# Nanobody interface review: cobalamin biosynthesis protein CbiX

Target, CbiX from an unclassified Acidiferrobacter (possibly a single domain): MSPDARRARRVPRGIVTGGEGHLLVAHGSSDTRWRAPFEELARRLACRHPACPVVLSYLERAAPDVPRALSDLYHRGCRQIRVSPLFLSHGRHLQHDLPDLLADARRRHPDLIIVCAPALGERQDFLAALLAVLA

Starting nanobody: QVQLVESGGGLVQAGGTLKLSCAASGSTFSKYVFAWYRQAPGKQRELVASIQPDGEANYADSVKGRFTISKDNAENTLYLRMNSLKPEDTAVYYCKALRWEDYEQLEYWGQGTQVTVSS

In silico complex, binder last:
Amino acid sequence: MSPDARRARRVPRGIVTGGEGHLLVAHGSSDTRWRAPFEELARRLACRHPACPVVLSYLERAAPDVPRALSDLYHRGCRQIRVSPLFLSHGRHLQHDLPDLLADARRRHPDLIIVCAPALGERQDFLAALLAVLA
Amino acid sequence: QVQLVESGGGLVQAGGTLKLSCAASGSTFSKYVFAWYRQAPGKQRELVASIQPDGEANYADSVKGRFTISKDNAENTLYLRMNSLKPEDTAVYYCKALRWEDYEQLEYWGQGTQVTVSS
């Protein structure tokens, strides 16, 4: 085990944890078939990380919306939230809507840190996986 | 792959001012979310202030209006300016850096710097 890998992954117990939560953000649809793949992803993530609450949320046309999902994670004790936008590329939602919602949540909960991942199409790991599937 | 080193702590009288620095080594300083935490004896570590890559700053209610978080991307340094210090601000102050990375979210901590506020 290299010193850098150990240092990078080691989080001392009780020093960094205030509970980490994971917020998934999808566009949303009233069609249950549209939502089903996202619901399955959320279930699998929750199984992989039972100590880390996972909440699936939507920007429109399905519940819960992002503010409600953030509030849920906060009231469960999370003080650091990892946000994964489930969009392939940037659009108005990622440029304005989601950042505004996250900024509002930070103002409402000053003890909350929120870190937002880039769009899936900007992530090298996602592109590598997609290429493997398509090839 | 980021090392964080805090400095600027010390003993100060109530009402005084201190400026903490956190020097970061490594690439991509401008992409991190940075935060200052503090831990008083017998208490849990608490978030004091955070700053987003775009400069948005947020503060705990207990320090709002007295503390200012800032960063200098050219110098790879995070700052916490603490004004109107009170004895209850006495703690070890830690800087923290985190960001979303391609494979996993990583977070890095400094070793801490002591701030003691005497009445």

The site centred on a target strand carrying I113 and V115, which the binder covered with V33, Y37, L47 and L98. Binder CDR2 met the helix bearing target R106, while CDR3 reached target Q80 and laid W100 against target A117, P118 and R123.

All structures and binding changes here were computed, not measured. Numbering is sequential along each chain and follows no antibody scheme; every edit was to the binder.

## The central strand and its flanks

Trial 1 made E107D in CDR3, where the glutamate hydrogen-bonded to target Q80 but lay near target E20. Predicted affinity increased, and this became the working design. The binder shifted, leaving D107 only grazing Q80. The shorter side chain may have eased repulsion from E20.

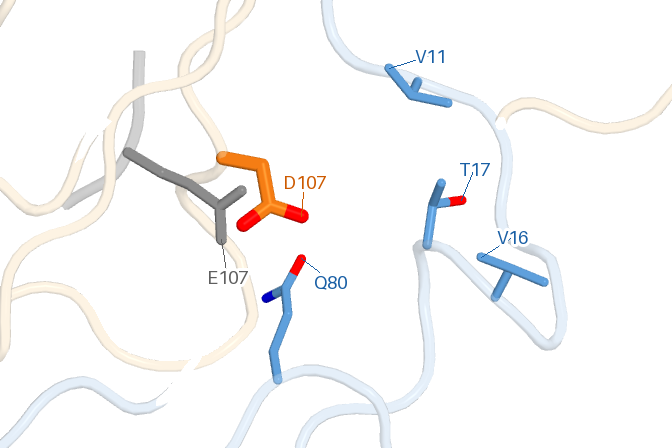
E107D near target V11, V16, T17 and Q80, with the old side chain gray, the new one orange and target residues blue. Throughout, dashed lines are the polar contacts of just the one model drawn; only those that persist from model to model count as bonds in the text.

Trial 2 tried L98F, enlarging a CDR3 leucine that rested on target Q80, I113 and V115. Computed binding went down sharply. No reliable pose emerged, so contacts could not explain the loss.

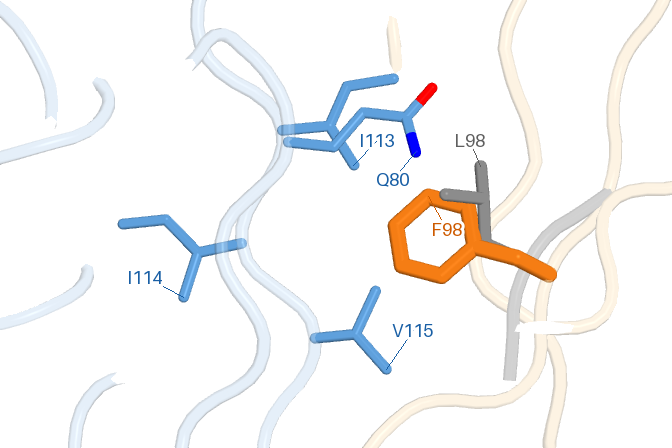
L98F overlaid on the earlier pose, beside target Q80, I113 and V115.

In trial 3, N58L replaced a CDR2 asparagine lying against target R106. Predicted binding was weaker. Leucine kept that contact, and binder E56 gained a salt bridge to target R107. A polar residue may simply suit this charged surface better.

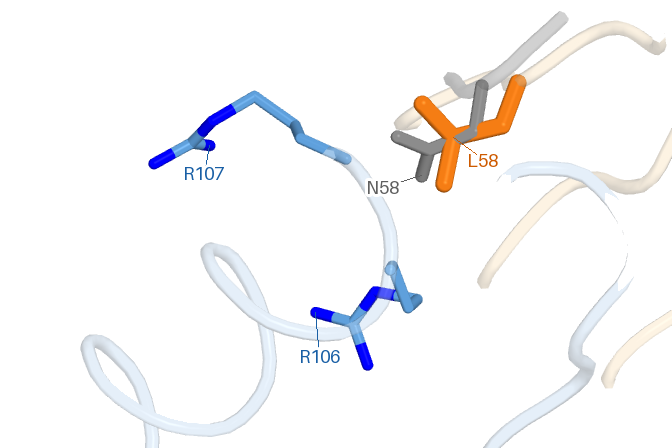
N58L with target R106 and R107.

Trial 4 combined S50F in CDR2 with R99G and Q105R in CDR3. S50 had brushed target I113 and R99 target V115, while Q105 had no lasting partner. The modelled interface deteriorated greatly. In a shifted pose, F50 met I113, and R105 formed a salt bridge with target E20 but approached target R82. Binder Q52, N58 and Y103 lost contacts. Repulsion or added bulk could have contributed.

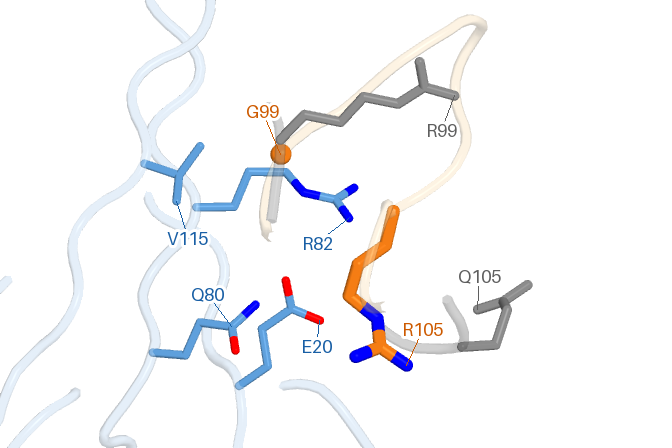
Q105R and R99G near target E20, Q80, R82 and V115, with the old binder overlaid on the new pose.

## CDR3 and the surface around target R82

Trial 5 tested R99G alone, removing the arginine that skimmed target V115. Predicted affinity decreased. Glycine remained marginal to the interface, but the binder moved, losing Y37 packing and the hydrogen bonds from Q52 to target I114 and from the W100 backbone to target R82. Glycine may have altered how the loop sat.

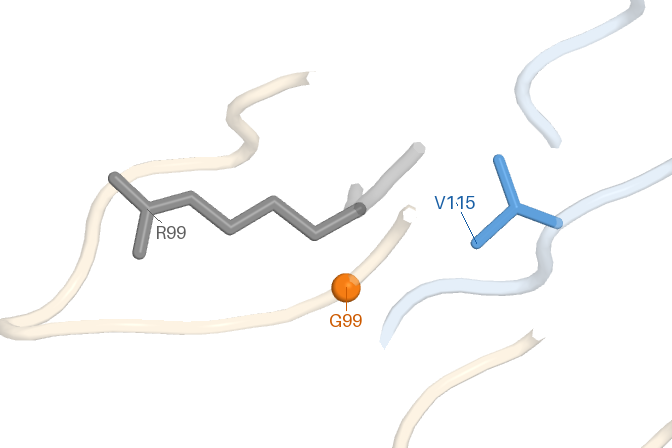
R99G beside target V115.

Trial 6 made E101T at a CDR3 position in faint contact with target R82. Computed binding went down. Threonine just reached target P118, and the displaced binder lost V33 and Y37 packing on the central strand. The acid may have helped orient the loop through longer-range attraction.

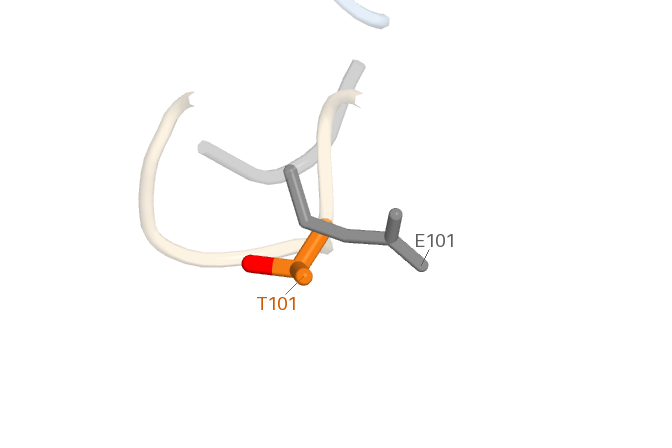
E101T, with the old binder overlaid on the new pose.

Trial 7 paired V33F with Y103D. V33, in CDR1, had covered target V115; Y103 had hydrogen-bonded to target H22 and leaned on H22, H49 and R82. Predicted binding was much weaker, with no dependable pose. Crowding at 33 and loss of the ring at 103 were both plausible causes.

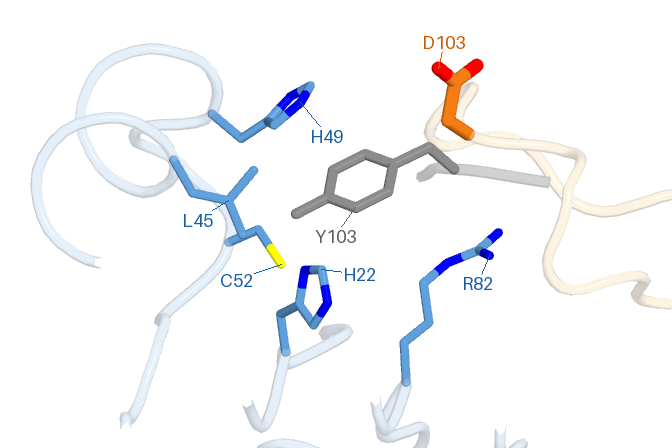
Y103D with target H22, H49 and R82.

Trial 8 revisited L98F, now with E104D. L98 still sat on target Q80, I113 and V115, and E104 hydrogen-bonded to target H49. The modelled interface improved, and both edits entered the working design. F98 lay against Q80 and I113, while D104 left H49 and came near the like-charged target E20. Binder framework residues Q44 and R45 engaged the target loop around I15, although Y37, Q52 and K96 lost contacts. Only E104D separated this variant from trial 2, so the shorter acid apparently let the loop accommodate phenylalanine. It was never tested alone.

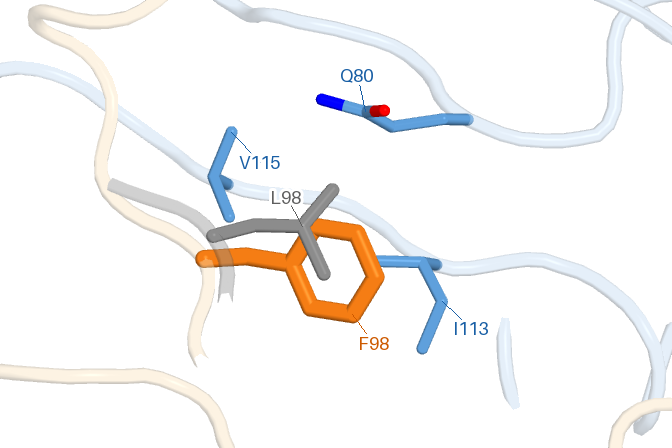
L98F with target Q80, I113 and V115.

Trial 9 made V33W and Y103F, where valine contacted target I113 and V115, and tyrosine target H49 and R82. Predicted affinity decreased steeply, and the binder could not be placed with confidence. As in trial 7, an aromatic at 33 may have been too large, though both trials also changed 103.

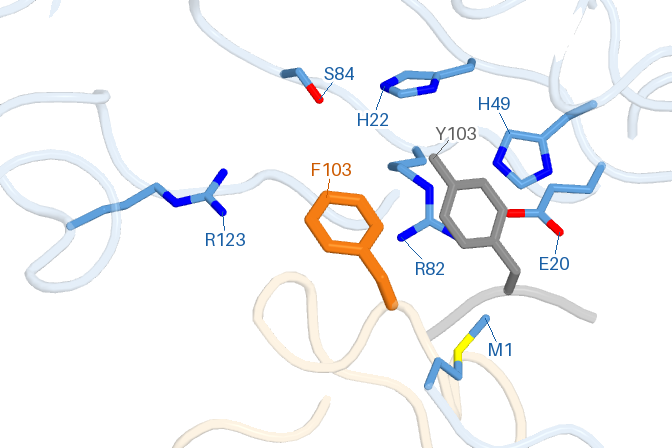
Y103F overlaid on the earlier pose, near target H22, H49 and R82.

## The target's N-terminal loop and the interface rim

Trial 10 joined L106Y to the reversion D107E. L106 had lightly touched target V16 and Q80, and D107 by now formed a salt bridge with target R13. Computed binding went far down. Y106 settled on target R10, V11 and P12, and E107 made a backbone hydrogen bond with V11. The pose moved, and the R13 bridge and the framework contacts with target I15 and T17 disappeared, perhaps outweighing the gains.

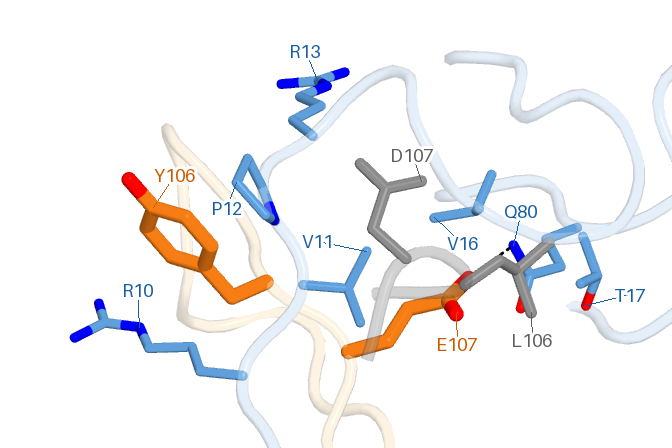
D107E and L106Y near target R10, V11, P12 and R13, with the old binder overlaid on the new pose.

Trial 11 introduced S50Y, Y103S and Q105S. S50 had grazed target I113, Y103 had rested on target H49 and R82, and Q105 on target Q80. Predicted binding was weaker. In a changed pose, Y50 packed along the strand and hydrogen-bonded to target R106 and the I114 backbone. S103 had no stable partner, however, and S105 scarcely reached target E20. Lost CDR3 packing may have cost more than Y50 supplied.

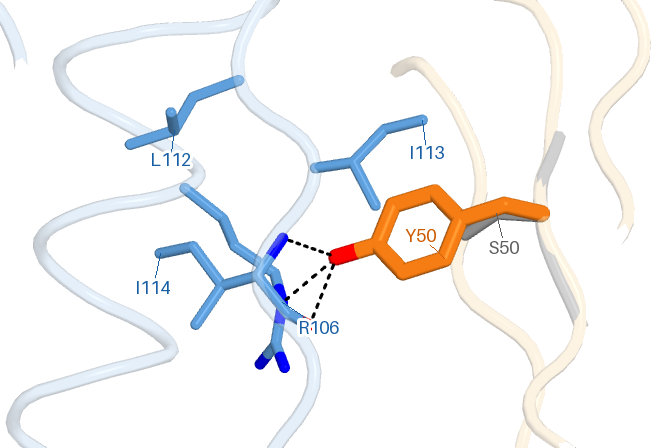
S50Y near target R106, I113 and I114, with the old binder overlaid on the new pose.

Trial 12 repeated E101T on the newer working design, where E101 still only brushed target R82. The modelled interface deteriorated markedly. Threonine skimmed target R123, while a shift brought binder D102 near target D125 and broke framework contacts with target I15 and V16. This again suggested a positioning role for the glutamate.

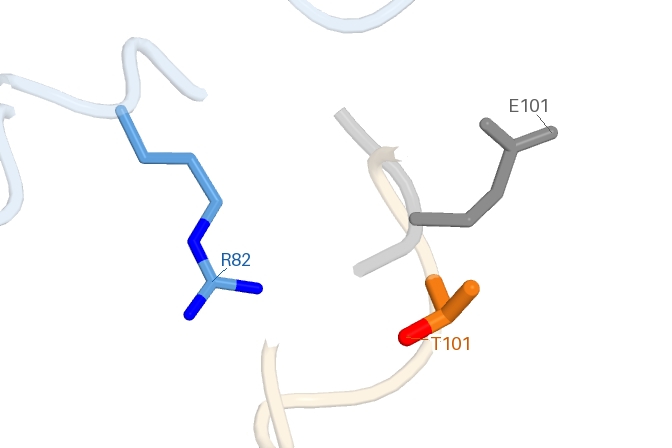
E101T beside target R82.

## CDR3 across target Q80, R82 and V115

Trial 13 combined R99G, Y103H and Y108N. R99 had made glancing contact with target R82 and V115, and Y108 with target A8 and R9; Y103 lay on target H49 and R82. Computed binding went up, and all three edits joined the working design. H103 both packed against and hydrogen-bonded to R82, G99 stayed peripheral, and N108 had no steady partner. Binder F98 gained V115, while the framework released target I15 and T17. Histidine's compact, polar ring may suit R82, but its effect was not isolated. R99G, unfavorable alone earlier, was at least tolerated here.

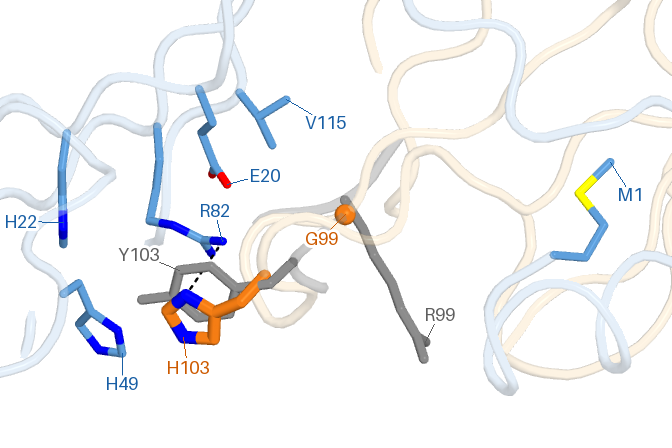
Y103H and R99G with target H22, H49, R82 and V115.

Trial 14 made the reversions F98L, D104E and D107E. F98 had spanned target Q80, I113 and V115, the D104 backbone had hydrogen-bonded to target E20, and D107 had no persistent contact. Predicted affinity decreased. The binder shifted, L98 missed V115, E104 lost E20, and E107 just reached target G14. The earlier edits therefore seemed still useful as a group.

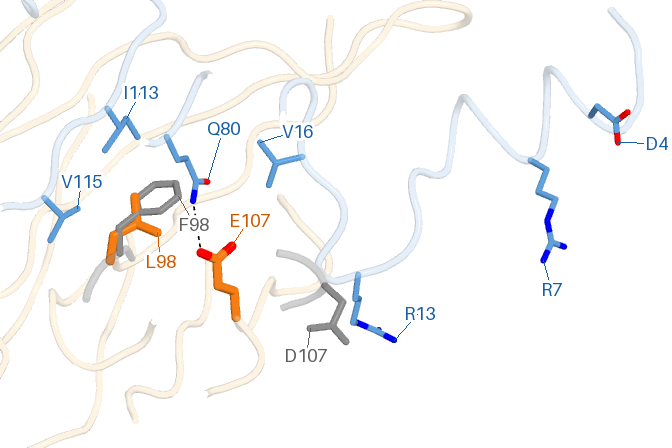
F98L and D107E with target R13, Q80, I113 and V115.

Trial 15 made V33I, F98S and E101D. V33 had sat on target V115, F98 on target Q80, I113 and V115, and E101 at the fringe of target R82. Predicted binding was far weaker. I33 kept V115, but S98 only skimmed Q80 and V115, and D101 held no contact. The pose changed, breaking the salt bridge from binder E56 to target R106 and parting binder H103 from R82. Losing the large hydrophobic side chain at 98 was a likely, though unseparated, cause.

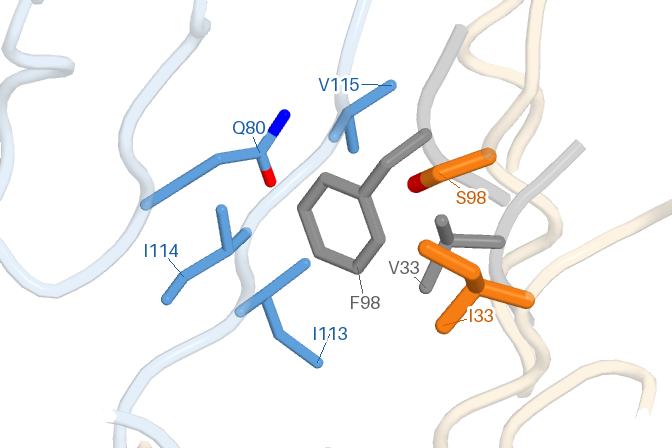
F98S and V33I with target Q80, I113 and V115.

## The whole interface

The best design came from trial 13 and carried L98F, R99G, Y103H, E104D, E107D and Y108N. Its predicted binding was far stronger than the starting nanobody's, and its interface was modelled with confidence.

Final sequence: QVQLVESGGGLVQAGGTLKLSCAASGSTFSKYVFAWYRQAPGKQRELVASIQPDGEANYADSVKGRFTISKDNAENTLYLRMNSLKPEDTAVYYCKAFGWEDHDQLDNWGQGTQVTVSS

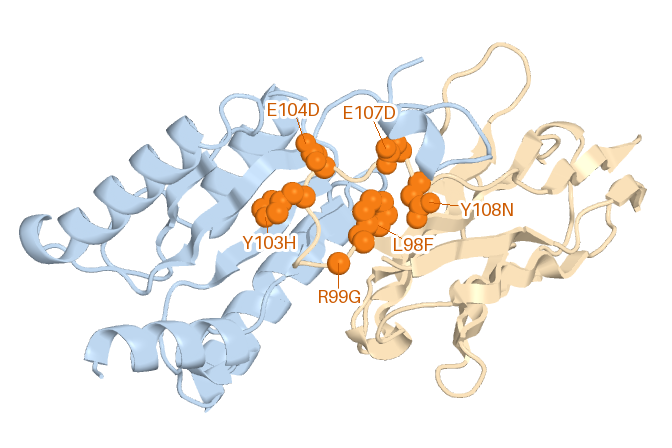
The final complex, with the target pale blue, the binder pale orange and side chains changed from the start as orange spheres.

The predictions favored hydrophobic cover over target I113 and V115, supplied by binder V33, L47 and F98, with phenylalanine helping only alongside D104. Around that core they favored a large aromatic, W100, on target A117, P118 and R123, and polar Q52 and acidic E56 at target R106. The preferred CDR3 also placed a hydrogen-bonding ring, H103, against target R82, and had short acids at 104 and 107.

The predictions argued against leucine at binder 58 and threonine at 101, where glutamate was preferred despite its slight contact. On the less certain evidence of combined edits, they also disfavored aromatics at 33 or 50, serine at 98, loss of the ring at 103, arginine at 105 and tyrosine at 106.